# Side-chain substitutions in a minibinder against the C2orf76 homolog

The target is the UPF0538 protein C2orf76 homolog from Boreoeutheria.

Target sequence: MASEDVTITVRLIRSFEHRNFRPVVYHGVHLDQTVKDFIVFLKQDIPLRASLPPPFRNYKYDKLKIVHQAHKSKTNELVLSLEDDDRLLLKEDSTLKAAGIASETEIAFFCEEDYKNYKANPISSW

Starting minibinder sequence: GPDGFLDAFNPAQLDNMLELYEEAFRKELAQGKSGEAVMRRYLAELKNWAGPPRFEEFKRRLERRMRRVINQ

The predicted pose of the binder on its target:
């Protein structure tokens, strides 16, 4: 695949506690754009997707984190690893390429406030 | 795997999804949109969920919730 034409999966996380999330596949993603520009794009595109239920379309997602297989976790059922934020949270001023995004990368898109609240008490209703 | 939208079919996740739908619905009404128009759109889009029989029960529960909000 050409470097400017990668396919990635964005995991929209509506609820950490209840594990209500929905993957969305994006084709033709340019890796030279900034994370900030990609977030703006996602905020504009997501509300238009008829394949997404309204609770997922109309929400205040504002942070991206790379989804990795958990190496350490108190439960295997976490929707997103709570570790390695320093490395895996995408910095807005970086390009997607510099942030480590490549073809077939999965990136979680979520509300930072929800993430912080969940980290403070990660006991799942599940 | 079975993650994401498909997981909304277990009872706890379905209950949470109903709450999230109602929250989204109330936000649309707060923006001045017609409750009847938003409800018709939400219900029409559920048809894209062609799947297990519990979708029919979810649809009935969701419609009941939205009609209650409209009639308040």
């Amino acid at each position: 695949m050409a470097s400017e034409d990668v396919t990635i999966t964005v995991r929209l996380i509506r609820s950490f506690e209840h594990r209500n999330f929905r993957p969305v596949v994006y084709h033709g993603v340019h890796l030279d754009q900034t994370v900030k520009d990609f977030i703006v794009f996602l905020k504009q595109d997501i509300p238009l997707r008829a394949s997404l239920p309204p609770p997922f379309r109309n929400y205040k997602y504002d942070k991206l984190k790379i989804v990795h297989q958990a190496h350490k976790s108190k439960t295997n059922e976490l929707v997103l690893s709570l570790e390695d934020d320093d490395r895996l949270l995408l910095k807005e001023d970086s390009t997607l390429k510099a942030a480590g995004i490549a073809s077939e990368t999965e990136i979680a898109f979520f509300c930072e406030e929800d993430y912080k609240n969940y980290k403070a008490n990660p006991i799942s209703s599940w | 795997g079975p993650d994401g939208f498909l997981d909304a079919f277990n009872p706890a996740q379905l209950d949470n999804m109903l709450e999230l739908y109602e929250e989204a619905f109330r936000k649309e009404l707060a923006q001045g949109k017609s409750g009847e128009a938003v409800m018709r759109r939400y219900l029409a889009e559920l048809k894209n969920w062609a799947g297990p029989p519990r979708f029919e029960e979810f649809k009935r529960r969701l419609e009941r919730r939205m009609r209650r909000v409209i009639n308040q």

All structures here, and every verdict on how a substitution affects binding, are computed rather than measured.

## Helix 1 and the N-terminal loop

The first variant combines N16->D and K27->A in the binder's helix 1, and the modelled interface improves. D16 keeps the asparagine's hydrogen bonds to target H18 and N20 and also reaches target S15, whose hydroxyl plausibly suits a carboxylate. A27 gives up a marginal contact with target Y59. Neither substitution can be credited alone, and both enter the working design.

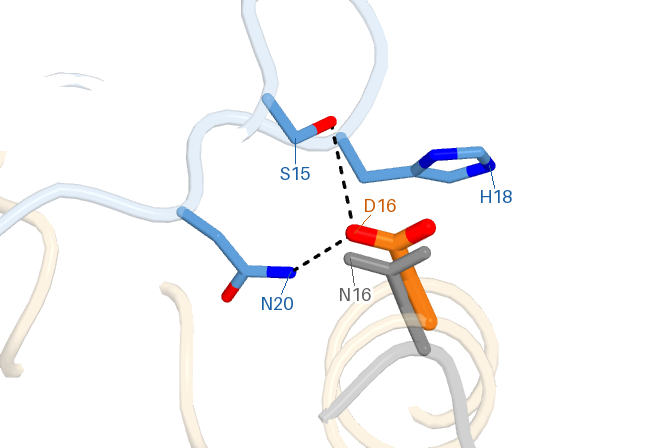
N16->D beside target S15, H18 and N20, with the old side chain gray, the new one orange and target residues blue. The close-ups each come from a single predicted structure, whose polar contacts are dashed; the description keeps to bonds found in a majority of the models.

D3->E, in the binder's N-terminal loop, leaves predicted affinity about the same. The aspartate has no stable partner here, and the longer glutamate only grazes target R22. D3 stays.

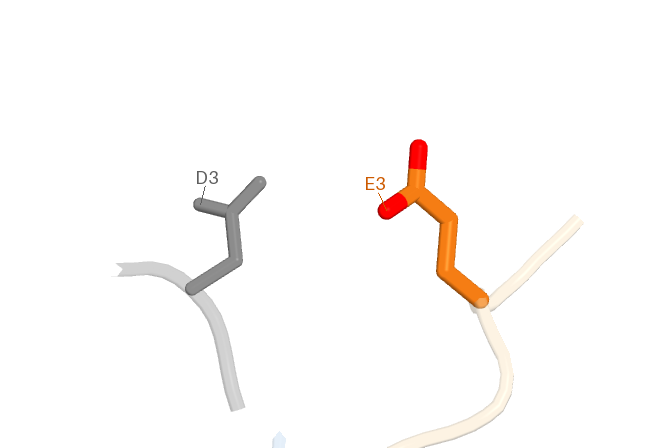
D3->E, with the old binder laid onto the new pose and no target residue near enough to draw.

With P2->S in the loop and L20->R in helix 1, the modelled interaction gets much weaker. Position 2 stays free of the target. L20 lies against target R14 and P55, whereas R20 meets P55 and N58, perhaps pushed from R14 by their shared charge. The binder shifts, its Q13 and D16 lose hydrogen bonds, and the variant is dropped.

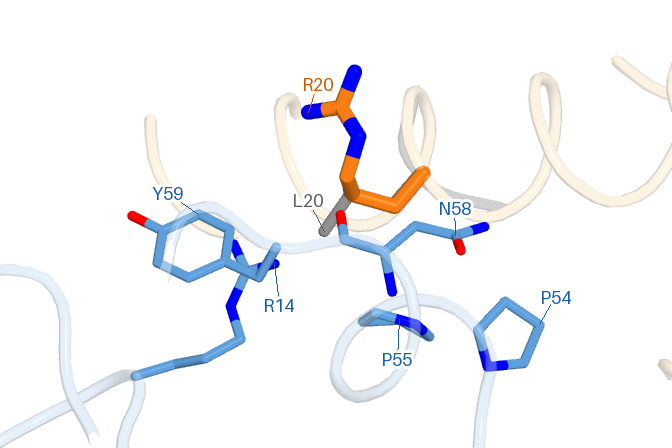
L20->R near target R14, P54, P55, N58 and Y59, with the old binder laid onto the new pose.

Shortening a helix 1 acid, E23->D, makes little difference to the modelled interface. The salt bridge to target R14 fades to a faint contact, which suggests that it contributes little. The working design keeps E23.

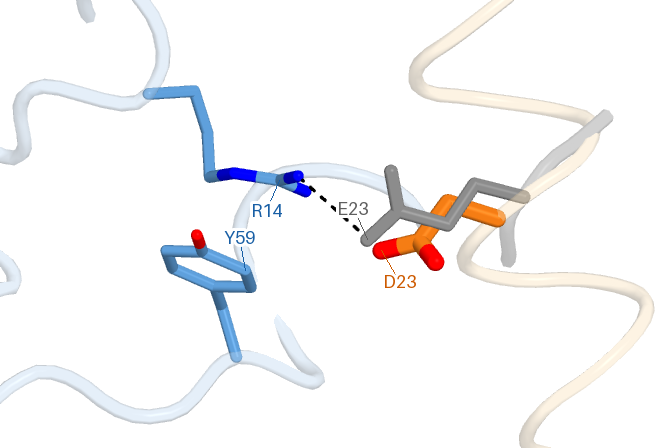
E23->D with target R14 and Y59.

## Around target H18–R22 and S51–R57

M17->T in helix 1, together with E45->T in helix 2, is expected to reduce affinity sharply. Methionine rests against target N20 and F56, while the short, branched threonine scarcely reaches N20. T45 loses the salt bridge to target R57, and the binder moves. Either loss could be responsible, and neither substitution is kept.

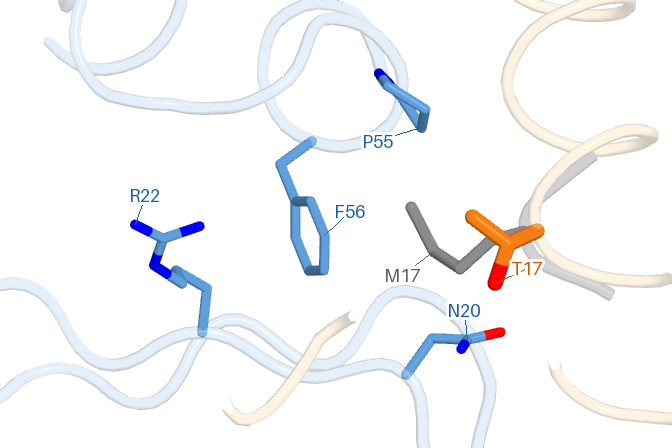
M17->T among target N20, R22, P55 and F56.

Next come G1->K at the N-terminus and Q13->M in helix 1, and the modelled interface deteriorates badly. Position 1 makes no lasting contact in either form. The glutamine side chain hydrogen-bonds to the backbone of target R19, whereas methionine merely leans on that residue, so the missing amide is a likely cause. Both are discarded.

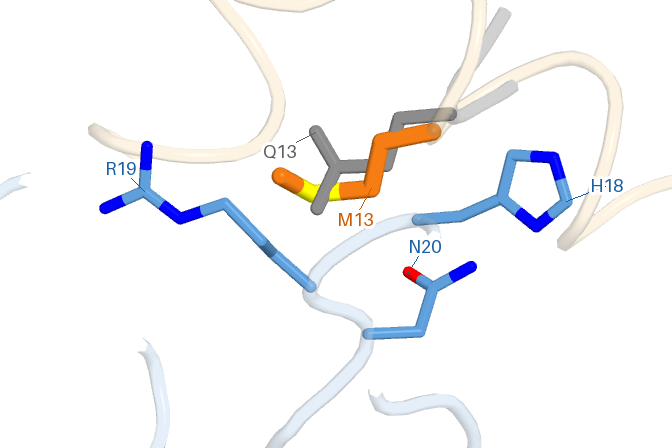
Q13->M beside target H18, R19 and N20.

W49->F in helix 2 is expected to enhance affinity. Phenylalanine still covers target S51, L52 and P53, and trades P54 for R22. Binder F5 gains contact with target F56, and binder M17 with target P55, so the smaller ring may let other hydrophobic side chains settle closer. Binder Q13 loses its bond to the backbone of target R19 and is now bonded to that of H18. F49 joins the working design.

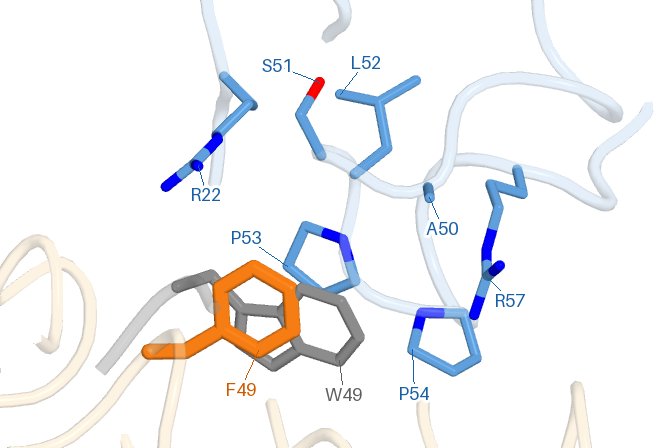
W49->F with target R22, A50 through P54, and R57.

Pairing D3->H in the loop with Q13->M makes the modelled interaction far weaker. In the current working design, D3 forms a salt bridge with target R22, which histidine exchanges for a slight touch on target P53. M13 keeps its own backbone bond to target N20 but loses the bond to the H18 backbone. Binder F5 and F49 also shed packing contacts. The pair is set aside.

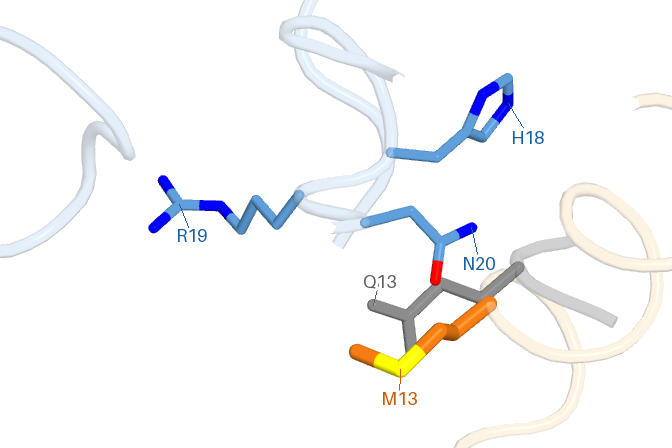
Q13->M facing target H18, R19 and N20.

Under L20->Y in helix 1 and E45->Q in helix 2, the modelled interface deteriorates markedly. Tyrosine retains contact with target R14 and P55 and adds S15, while glutamine turns the salt bridge with target R57 into a hydrogen bond. The bulkier ring, the lost charge or both may account for this. L20 and E45 remain.

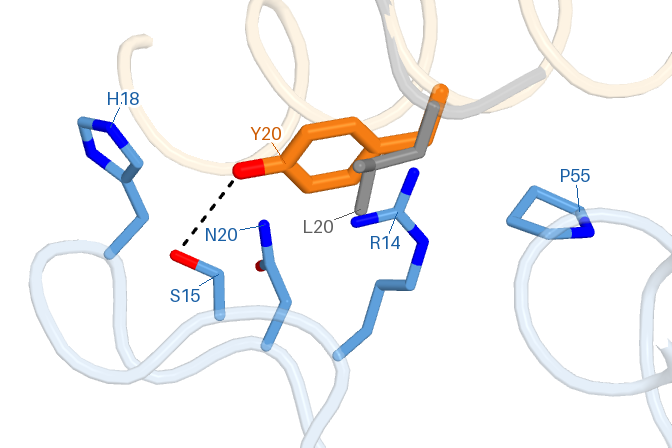
L20->Y among target R14, S15, H18, N20 and P55.

F9->M in the loop and E56->A in helix 3 together strengthen the modelled interaction. The contacts do not explain why: M9 touches target N20 less than the phenylalanine does, and binder position 56 has no steady partner on the target before or after. Both substitutions are carried forward.

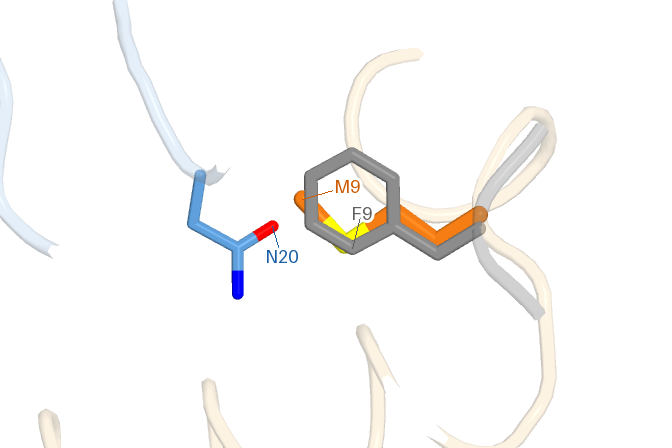
F9->M next to target N20.

## The target-facing sides of helices 1 and 2

After Y42->M in helix 2, predicted affinity holds level. Methionine lies against target P54 as tyrosine does, so an aromatic ring seems unnecessary here. The working design retains Y42.

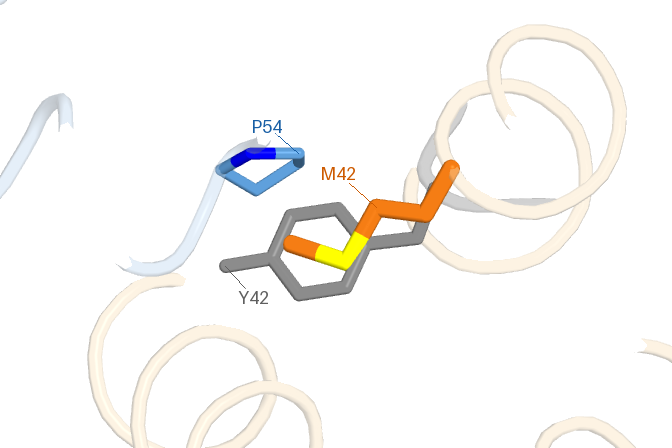
Y42->M beside target P54.

A variant with D3->L in the loop and Q13->R in helix 1 is expected to reduce affinity greatly. Leucine forfeits the salt bridge to target R22. Arginine bonds to the backbone of target R19, replacing glutamine's bonds to H18 and N20. Nearby, binder D16 lets go of target N20, and binder M17 of target F56. Neither substitution is adopted.

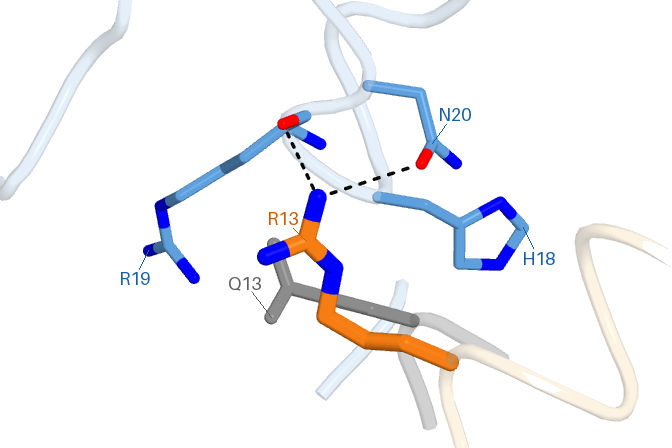
Q13->R with target H18, R19 and N20.

Y42->N leaves the modelled interface about as good as before. Even this small polar side chain stays against target P54, which points to a tolerant position. Y42 again stays.

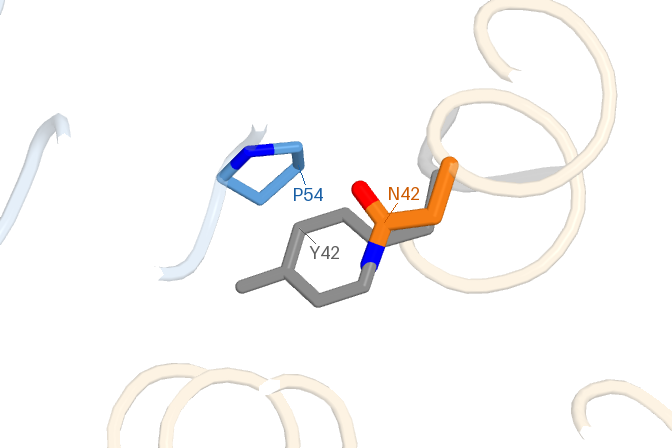
Y42->N beside target P54.

When Q13->R is combined with A24->S, also in helix 1, the modelled interaction weakens severely. Where alanine only skims target P54 and P55, serine hydrogen-bonds to the P54 backbone and to N58. R13 bonds to target N20 but not the H18 backbone, and binder D16 and M17 again lose their holds on target N20 and F56, respectively. The recurrence suggests that the long, charged arginine disturbs its neighbours. The variant is rejected.

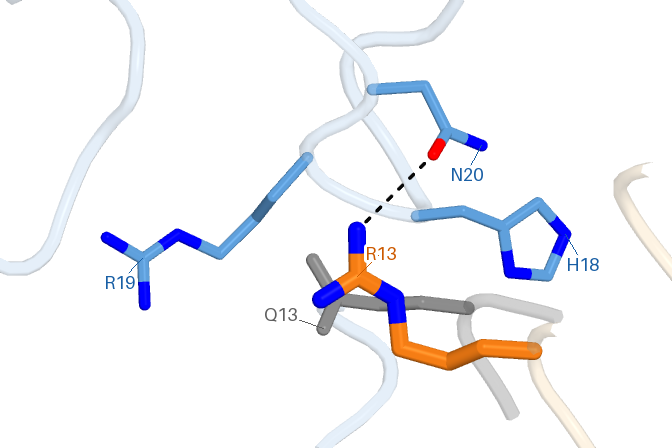
Q13->R near target H18, R19 and N20.

On its own, D16->L causes a large deterioration of the modelled interface. Leucine still sits against target H18, but its side chain cannot hydrogen-bond to S15, H18 or N20. Binder Q13 and M17 lose contacts too. This polar patch appears to need a hydrogen-bonding partner, and D16 is retained.

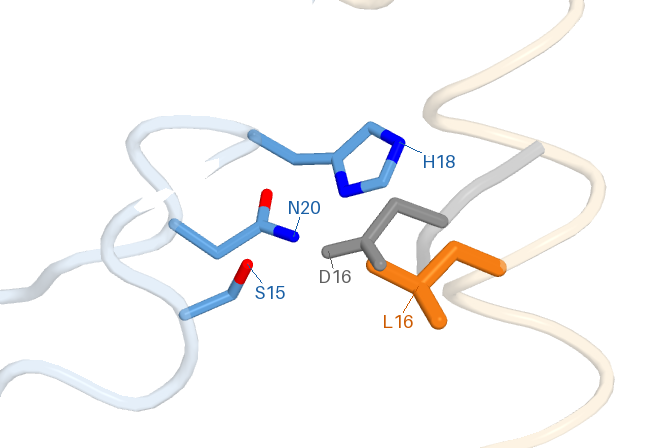
D16->L with target S15, H18 and N20.

E23->Q and E28->D, both in helix 1, have no clear effect on expected affinity. A hydrogen bond replaces the salt bridge to target R14, again suggesting that the charge at position 23 is dispensable. Either acid at position 28 only brushes target N58. The working design is unchanged.

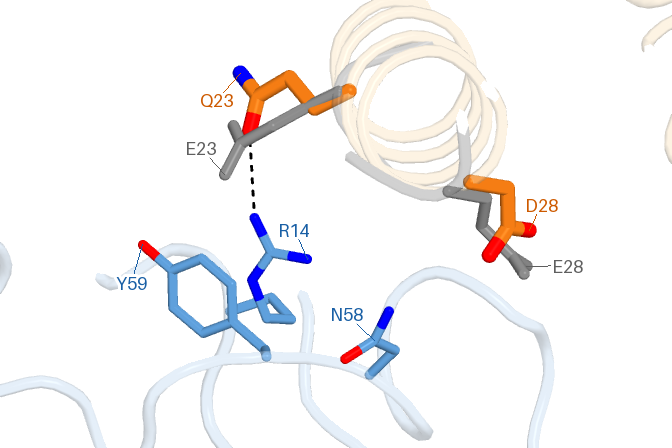
E23->Q and E28->D with target R14, N58 and Y59.

With D16->G in helix 1 and E45->F in helix 2, the modelled interaction becomes much weaker. Glycine removes the side-chain bonds to target S15, H18 and N20 and may also loosen the helix. F45 spreads over target S51 through P54 but gives up the salt bridge to R57. The added packing apparently cannot offset the polar losses, and neither substitution is kept.

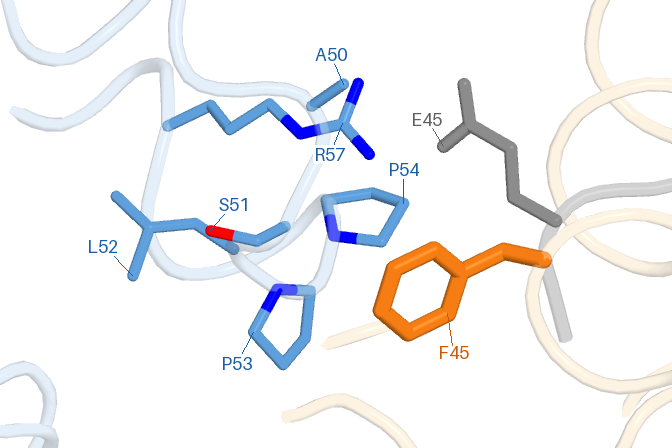
E45->F with target A50 through P54 and R57.

Y42->I is essentially neutral for predicted binding. Isoleucine hardly reaches the target P54 ring on which tyrosine rests, so that contact seems to matter little. Y42 remains in place.

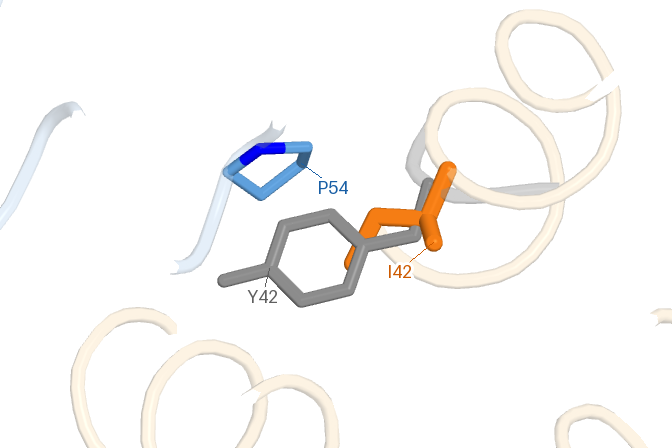
Y42->I beside target P54.

Y21->L in helix 1 is expected to reduce affinity substantially. Both side chains touch target P54 and P55, so the contacts alone offer no explanation. A flat aromatic ring often stacks well on proline, and branched leucine may match that surface less closely. Y21 is kept.

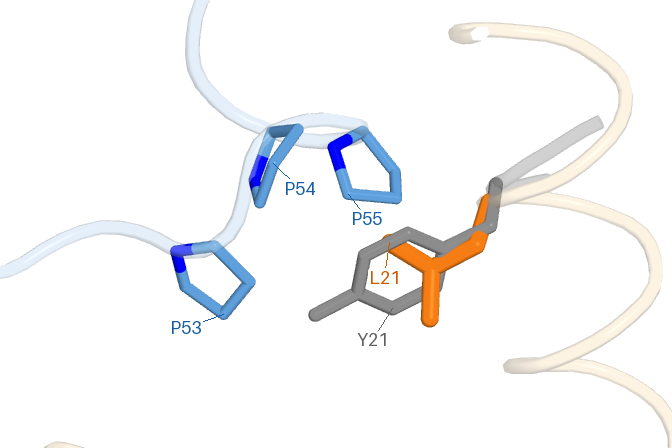
Y21->L with target P53, P54 and P55.

## The whole interface

The best design carries F9->M, N16->D, K27->A, W49->F and E56->A. Its modelled interface is far better than that of the starting design and is predicted with confidence.

Final sequence: GPDGFLDAMNPAQLDDMLELYEEAFRAELAQGKSGEAVMRRYLAELKNFAGPPRFAEFKRRLERRMRRVINQ

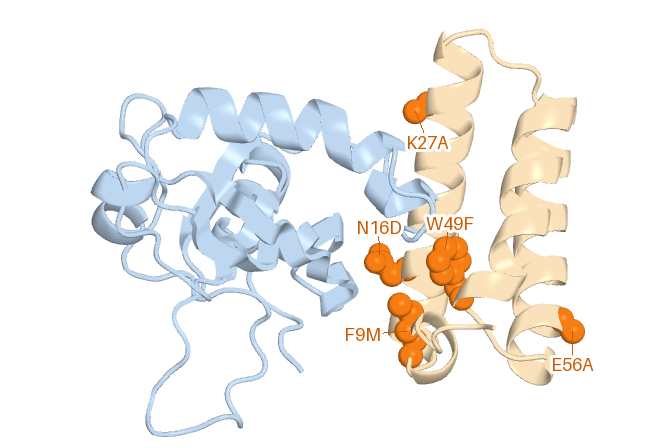
The final complex, with the target pale blue, the binder pale orange and the side chains that differ from the start as orange spheres.

Against target S15, H18 and N20, the predictions favor hydrogen-bonding side chains on binder helix 1: aspartate at 16 and glutamine at 13. Along target S51 through F56, they favor tyrosine over leucine at binder position 21 and phenylalanine over tryptophan at 49, with binder F5, M17 and L20 supplying further nonpolar packing. Acids at binder positions 3 and 45 pair with target R22 and R57. The evidence is firmest at 16, 21 and 49, since the setbacks involving 3, 13, 17, 20 and 45 all come from paired substitutions. Binder positions 23 and 42 tolerate every replacement tried.

The predictions argue against leucine at 16 or 21. Less directly, they also disfavor glycine at 16, methionine or arginine at 13, threonine at 17, arginine or tyrosine at 20, and removal of the acids at 3 and 45.